# Mutating a nanobody against 8-oxo-dGTP diphosphatase

The starting design is a nanobody that rests, mainly through CDR2, against helices and loops of an 8-oxo-dGTP diphosphatase from Bacillota. All structures and outcomes here are computed predictions, and none comes from an assay.

Target sequence: MKSPVTTLCYIEQDDKYLMLHRIKKKNDLNEDKWVGIGGHAEEGESPEDCLLREAMEETGLSLTSYQFRGLVTFVSDKWGTEYMCLYTADGFEGEMIDCNEGCLEWIAKSKIPELNLWTGDLIFFRLLEEKVPFFSLKLRYEGDLLAEWQLNGKDMTGTVLSDEKWKEILDSLKQV

Starting nanobody: EVQLVESGGGLVQAGGSLRLSCVASGIDISSHHMAWYRQPPGNERDWVATIDGFILQTADSVKGRFTVSRDNAKNTLYLQMNSLEPEDTATYYCWDRNHNIWGQGTLVTVSS

Structure prediction before any mutation:
Amino acid sequence: MKSPVTTLCYIEQDDKYLMLHRIKKKNDLNEDKWVGIGGHAEEGESPEDCLLREAMEETGLSLTSYQFRGLVTFVSDKWGTEYMCLYTADGFEGEMIDCNEGCLEWIAKSKIPELNLWTGDLIFFRLLEEKVPFFSLKLRYEGDLLAEWQLNGKDMTGTVLSDEKWKEILDSLKQV
Amino acid sequence: EVQLVESGGGLVQAGGSLRLSCVASGIDISSHHMAWYRQPPGNERDWVATIDGFILQTADSVKGRFTVSRDNAKNTLYLQMNSLEPEDTATYYCWDRNHNIWGQGTLVTVSS
């Protein structure tokens, strides 16, 4: 069994992320969830090759400015393990097309807490918005339940992520 | 059948505190994505706070004043509201995203 490398990108404009509501795809681990754009790296591709190809295929957009923000290790008891290269993109050209995997929408960042997401995505959205340096995030699920998570190799499981706790985490990431 | 029932609303002076409760029956909410919304008179529902597993989020307008929590043993979601302002006057609703179920709401009136 292989643990594929994938890309995941949140394209930004006007305090919004371009997001994909995954609907009506067979055997879809993201069924009925809102996700960024991305997919599996193909033979011979760098993560950036994959990023650019998936953006064009899913949205019709050519990304002109993007940043590799972190590595997300997604672990599922049903779907296995993926190593996800997480990007944000704030520059692009072209016109959006219809996506066969679902509906594309520009979602205000303030509306993210209301969406049907993988629970662990809320963790990296906070890290992205706080502009933290490159991070390594492990998110392990049992079904839809986030059962374990790590930040930069440190086990964070059992931590209640209140605003106060986030302040502690963010302060520690800015040290050194 | 599955129900959410809010309570704890009422009339309170500005600067005061209230704690809202949302008791769930027919489901176990202990890891659910749950939220509080409020609907000011004559306006649309606004998001207030979310709890998803162990992740807590609050709207900027109430950050530092409102706290969401969940007591799994009582199958109850809470919203602690401190330093209330007249602008907080609204009907408050709880929502379970996992089952897409709303409570009927509890009215909070904050007098100046």

Numbering runs sequentially along each chain, without an antibody scheme. The binder's Phe54 and Leu56 form backbone hydrogen bonds with target Leu161, while its Ile55 lies against target Thr119, Leu122 and Ile123. Framework residues Tyr37 and Trp47 cover the target's Pro113–Glu114 patch. All mutations are in the binder, and each mutant is compared with the template, the best design so far.

## 1. True or false: Arg97Glu would outperform the template in predicted binding?

False; it would fall far short. In CDR3, Arg97 hydrogen-bonds to the backbone of target Leu115 and leans on Asn116. With glutamate, the nanobody cannot be placed reliably. An acid cannot donate that bond and may be repelled by target Glu114.

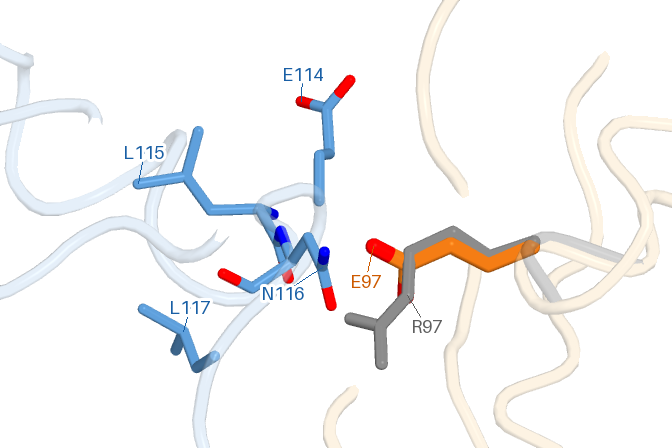
Arg97Glu, overlaid on the template's pose near target Glu114 to Leu117, with the old side chain gray, the new one orange and target residues blue. Each close-up shows one of several predicted models, with close polar atoms joined by dashes; the text goes by what most predictions agree on, which may be fewer bonds.

## 2. Is Phe54Val positive, negative or null for predicted affinity?

Strongly negative, most likely. The CDR2 ring lies against target Leu146, Trp149 and Leu161, whereas the valine mutant finds no dependable binding position. Valine branches close to the main chain, which may suit this turn poorly.

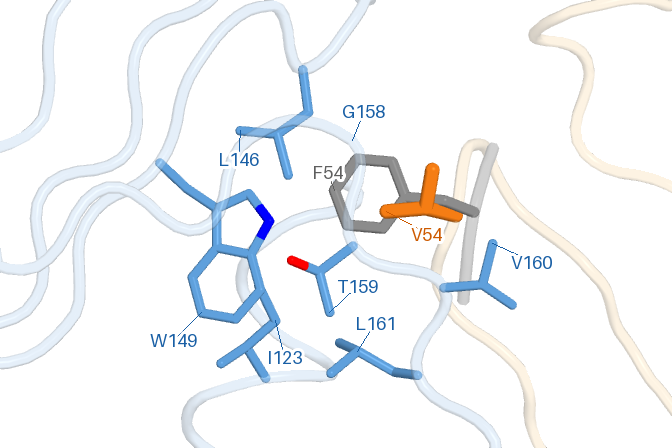
Phe54Val among target Leu146, Trp149 and Leu161.

## 3. In the model, does Thr50Phe tighten or loosen the complex?

It tightens it, and this mutant becomes the template. Thr50 in CDR2 only grazes target Pro113, while phenylalanine meets both Pro113 and Leu122, probably filling a hydrophobic gap. The binder's Asp46 gains a salt bridge to target Lys111, though it also nears the like-charged Glu114, and its Trp47 bonds to the backbone of target Ser110. Binder Gln57 and Lys63 lose their contacts.

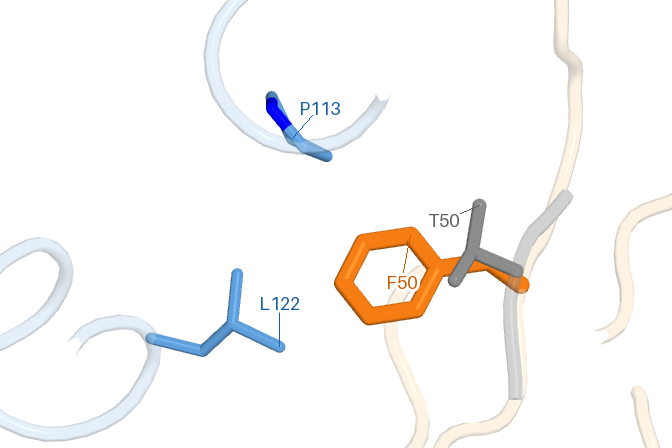
Thr50Phe beside target Pro113 and Leu122.

## 4. Should His33Lys with Asp52Lys go into affinity maturation?

They are optional; predicted binding seems unaffected, so the template stays. His33 in CDR1 gives up a hydrogen bond to the backbone of target Pro113, but Lys52 in CDR2 supplies one. Lys52 keeps the aspartate's contact with target Leu122 and loses its bond to Thr119. These exchanges may roughly cancel.

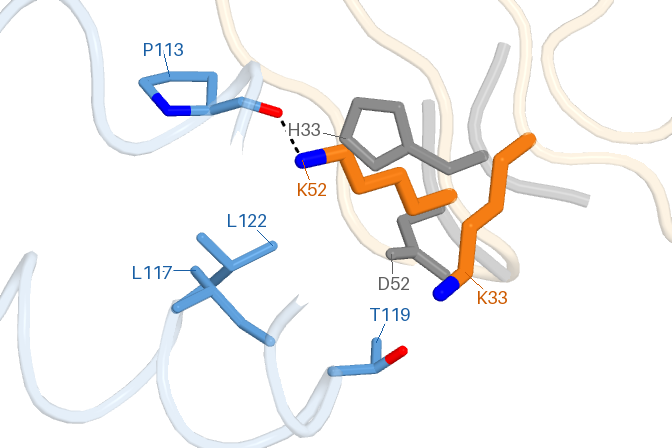
His33Lys and Asp52Lys near target Pro113, Leu117, Thr119 and Leu122.

## 5. Good or bad for predicted binding: Gly53Asp?

Very bad. Gly53 makes no consistent contact with the target, yet the mutant has no reliable docked arrangement. Contacts do not explain this; glycine may permit a backbone shape that CDR2 needs.

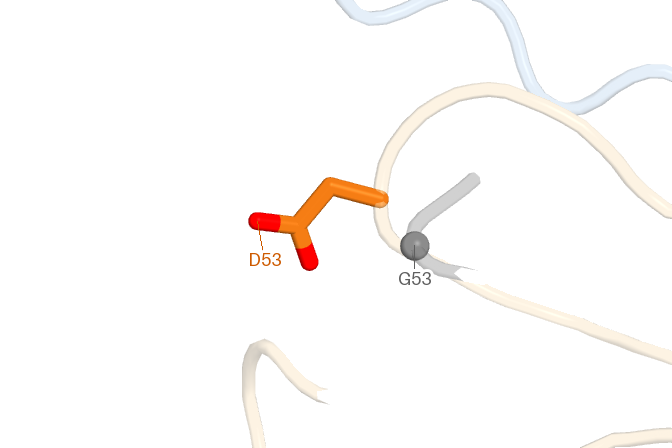
Gly53Asp, with no target residue close enough to draw.

## 6. True or false: Leu56Val with Arg97Gly would beat the template in predicted binding?

False; the pair would do far worse. In the template, Leu56 lies along target Val160, Leu161 and Ser162, and Arg97 bonds to the backbone of target Leu115. The mutant shortens one side chain and removes the other, leaving its placement uncertain. Either loss could be responsible.

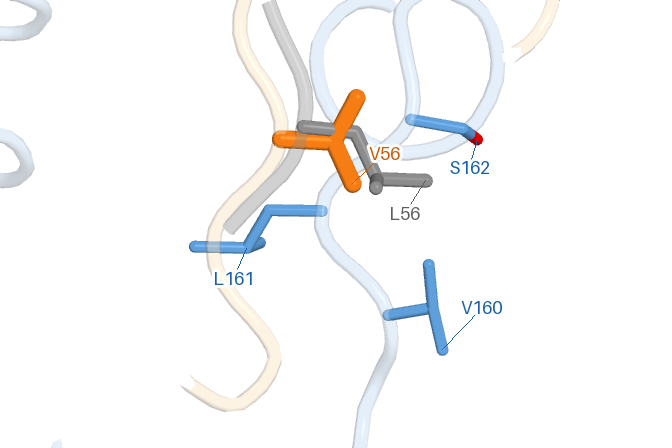
Leu56Val alongside target Val160, Leu161 and Ser162.

## 7. How does Thr58Ile rate for predicted affinity?

Positive, most likely, and it joins Phe50 in the template. Thr58 in CDR2 hydrogen-bonds to target Asp163, which isoleucine merely brushes, so the local contact does not explain the gain. A resettled interface might: binder Gln57 and Lys63 recover their contacts with target Pro113 and Asp163, and Phe50 trades target Leu122 for Glu114. Binder His33 and Arg97 lose their bonds to the target backbone.

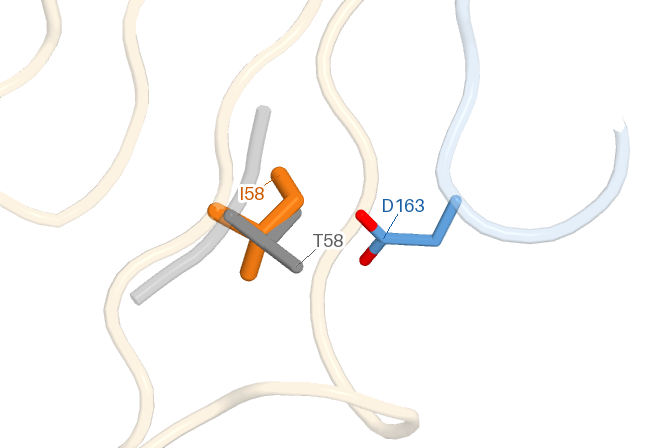
Thr58Ile next to target Asp163.

## 8. Does Arg97Gln tighten or loosen the modelled complex?

It loosens it. Arg97 now hydrogen-bonds to target Asn116, whereas the shorter, neutral glutamine only skims Glu114, Leu115 and Asn116. Binder Lys63 also leaves target Asp163. Reach and positive charge both plausibly help at this loop.

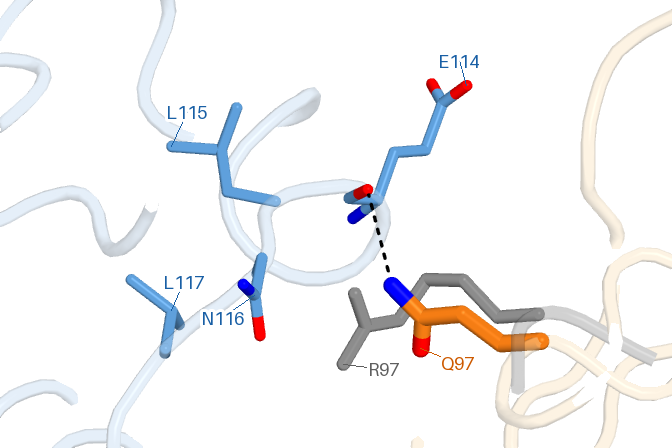
Arg97Gln facing target Glu114, Leu115 and Asn116.

## 9. Does Phe54Ile belong in affinity maturation?

No; it seems to undermine predicted binding severely. Isoleucine keeps the backbone bond to target Leu161 and touches Trp149 and Thr159, but loses the ring's packing against Ile123, Leu146 and Leu161. Binder Arg97 loses its bond to target Asn116. Like valine, isoleucine is beta-branched, so hydrophobicity alone appears insufficient.

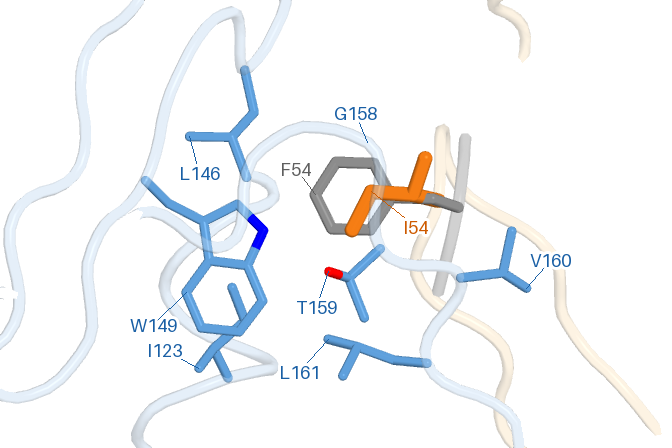
Phe54Ile among target Ile123, Leu146, Trp149, Thr159 and Leu161.

## 10. Is Gln57Tyr expected to be good or bad for binding?

Bad. Both side chains rest against target Pro113, so the larger ring finds no new partner for this CDR2 position. Meanwhile, binder Arg97 loses its hydrogen bond to target Asn116, which may contribute.

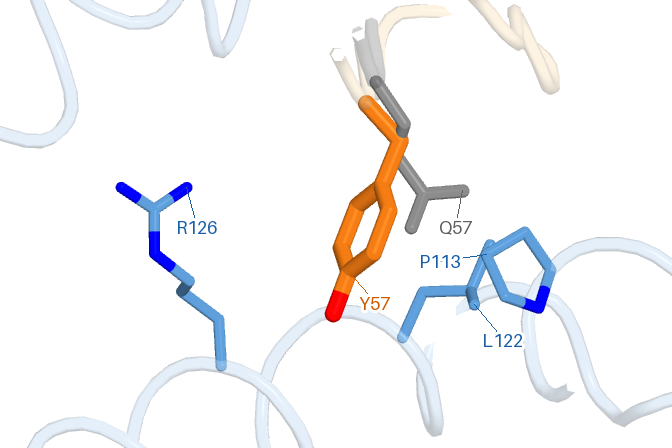
Gln57Tyr near target Pro113, Leu122 and Arg126.

## 11. True or false: Gln57Asn would bind better than the template in the model?

False; it would underperform. The shorter amide still meets target Pro113, and binder Arg97 switches its hydrogen bond from target Asn116 to the Leu115 backbone. The contacts offer little explanation, though glutamine's length may fit best.

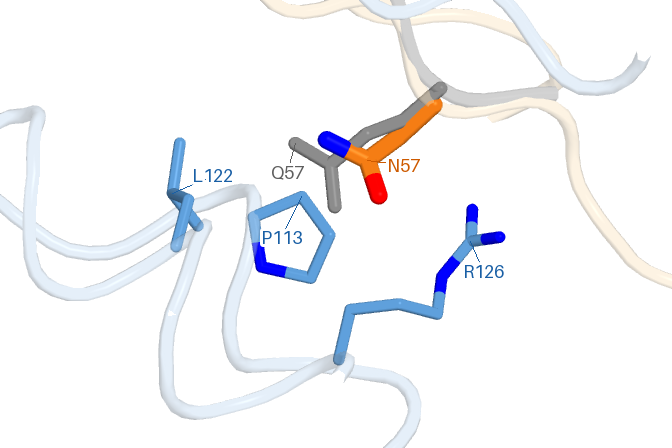
Gln57Asn near target Pro113, Leu122 and Arg126.

## 12. Are Phe50Thr and Phe54Val together positive, negative or null for predicted affinity?

Strongly negative, most likely. One ring is removed from target Pro113 and Glu114, the other from the patch around Trp149, and no trustworthy arrangement emerges. Phe54Val was already damaging alone, so this says little about position 50.

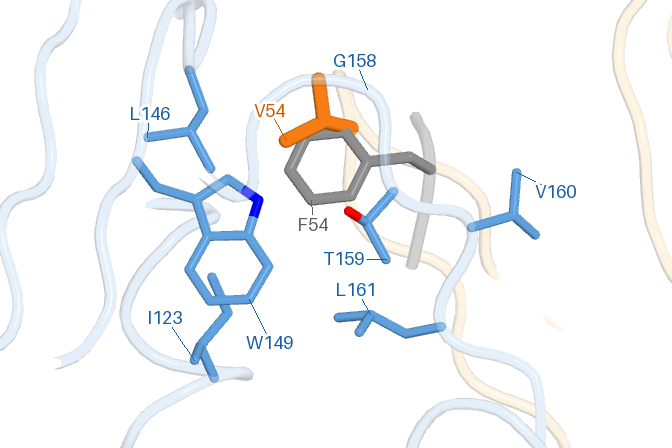
Phe54Val near target Ile123, Leu146, Trp149 and Leu161.

## 13. In the model, does Phe50Thr alone tighten or loosen the complex?

It loosens it greatly. Threonine scarcely reaches target Pro113 and leaves Glu114. The salt bridge from binder Asp46 to target Lys111 disappears, as does the bond from binder Trp47 to target Ser110. Both arrived with Phe50, suggesting that the ring helps seat the framework.

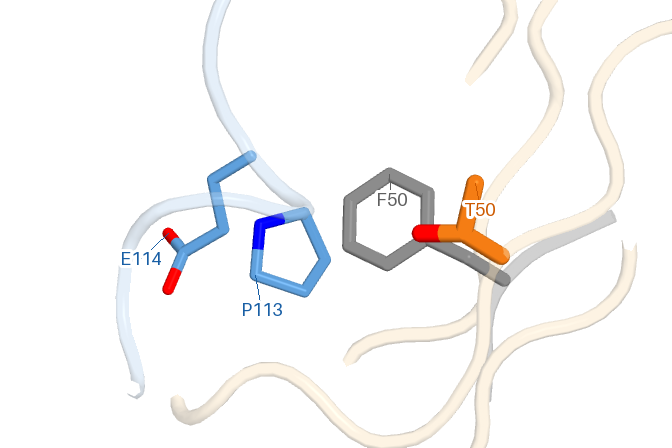
Phe50Thr beside target Pro113 and Glu114.

## 14. Should Asp52Asn with Phe54Asn go into affinity maturation?

Yes; the pair seems to boost predicted binding and enters the template. Asn52 stays against target Leu122 but drops the bond to Thr119, which binder His33 takes up. Asn54 leaves the hydrophobic patch around target Trp149, lies against Thr159 and Val160, and keeps the backbone bond to Leu161. A ring is therefore dispensable in this combination, and asparagine may suit the turn better than beta-branched residues do. Neither mutation can be credited separately.

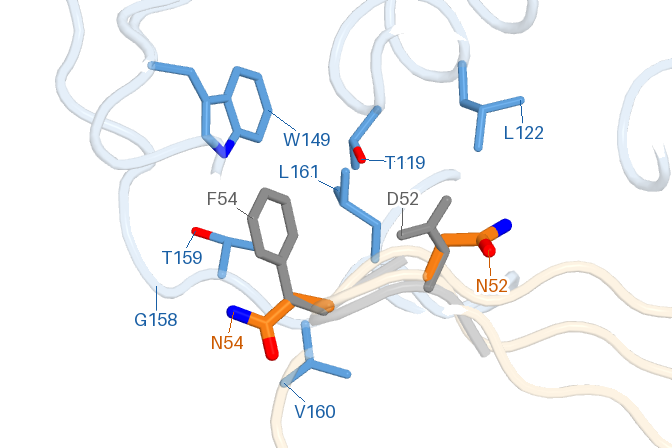
Asp52Asn and Phe54Asn near target Thr119, Leu122, Thr159, Val160 and Leu161.

## 15. Good or bad for predicted binding: Phe50Tyr with Ile55Asn?

Very bad. Phe50 covers target Pro113 and Glu114, and Ile55 covers Thr119, Leu122 and Ile123, but the mutant cannot be positioned with confidence. Burying polar groups against these largely nonpolar surfaces may be costly, although the two effects cannot be separated.

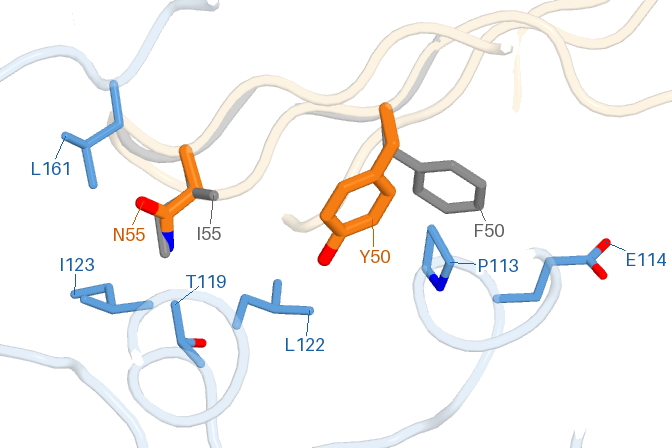
Phe50Tyr and Ile55Asn, overlaid on the template's pose near target Pro113, Glu114, Thr119, Leu122 and Ile123.

## 16. True or false: Ile58Leu with Arg97Lys would outperform the template in predicted binding?

False; the two would roughly tie, and the template stays. Leucine, like isoleucine, hardly meets target Asp163. Lysine swaps arginine's contact with target Asn116 for hydrogen bonds to the Pro113 and Leu115 backbone, consistent with a preference for long, positive side chains here.

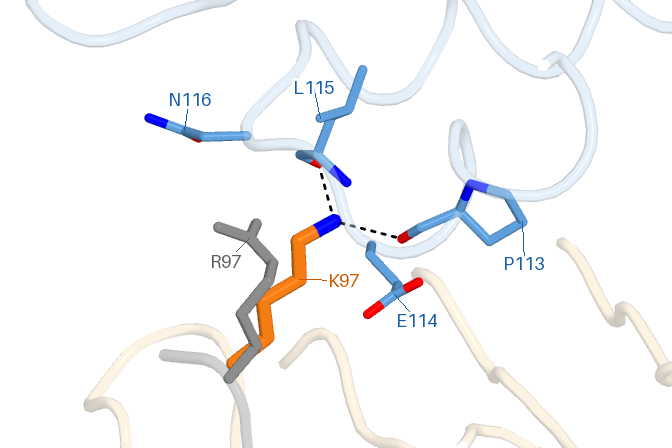
Arg97Lys beside target Pro113, Glu114, Leu115 and Asn116.

## Which design is best overall?

Mutant 14, carrying Thr50Phe, Asp52Asn, Phe54Asn and Thr58Ile, is predicted to bind far better than the start, with a confidently modelled interface.

Final nanobody: EVQLVESGGGLVQAGGSLRLSCVASGIDISSHHMAWYRQPPGNERDWVAFINGNILQIADSVKGRFTVSRDNAKNTLYLQMNSLEPEDTATYYCWDRNHNIWGQGTLVTVSS

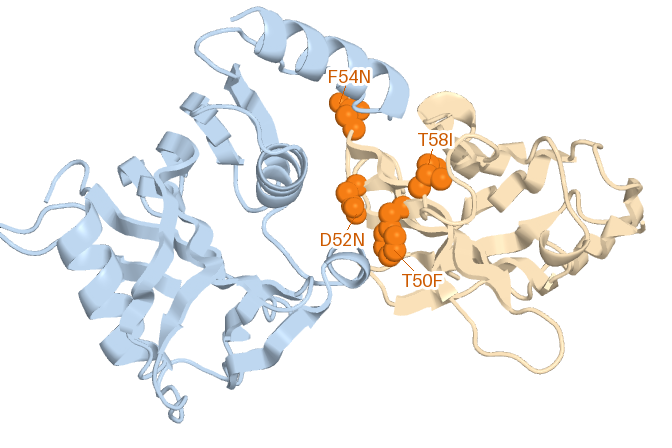
The final complex, with the target pale blue, the binder pale orange and side chains that differ from the start as orange spheres.

## What does this target want from a binder?

The predictions favor phenylalanine at binder position 50, over target Pro113 and Glu114, supported by framework Tyr37, Asp46 and Trp47. They favor keeping hydrophobic Ile55 against the helix bearing target Leu122 and Ile123, and Leu56 along target Val160 to Ser162, though both were changed only in pairs. The backbones of binder positions 54 and 56 hold target Leu161.

Elsewhere in the binder, the model prefers paired asparagines at 52 and 54, glycine at 53, glutamine at 57, isoleucine or perhaps leucine at 58, and arginine or perhaps lysine at 97. It disfavors threonine at 50, aspartate at 53, valine or isoleucine at 54, tyrosine or asparagine at 57, glutamate or glutamine at 97, and making 50 and 55 more polar together.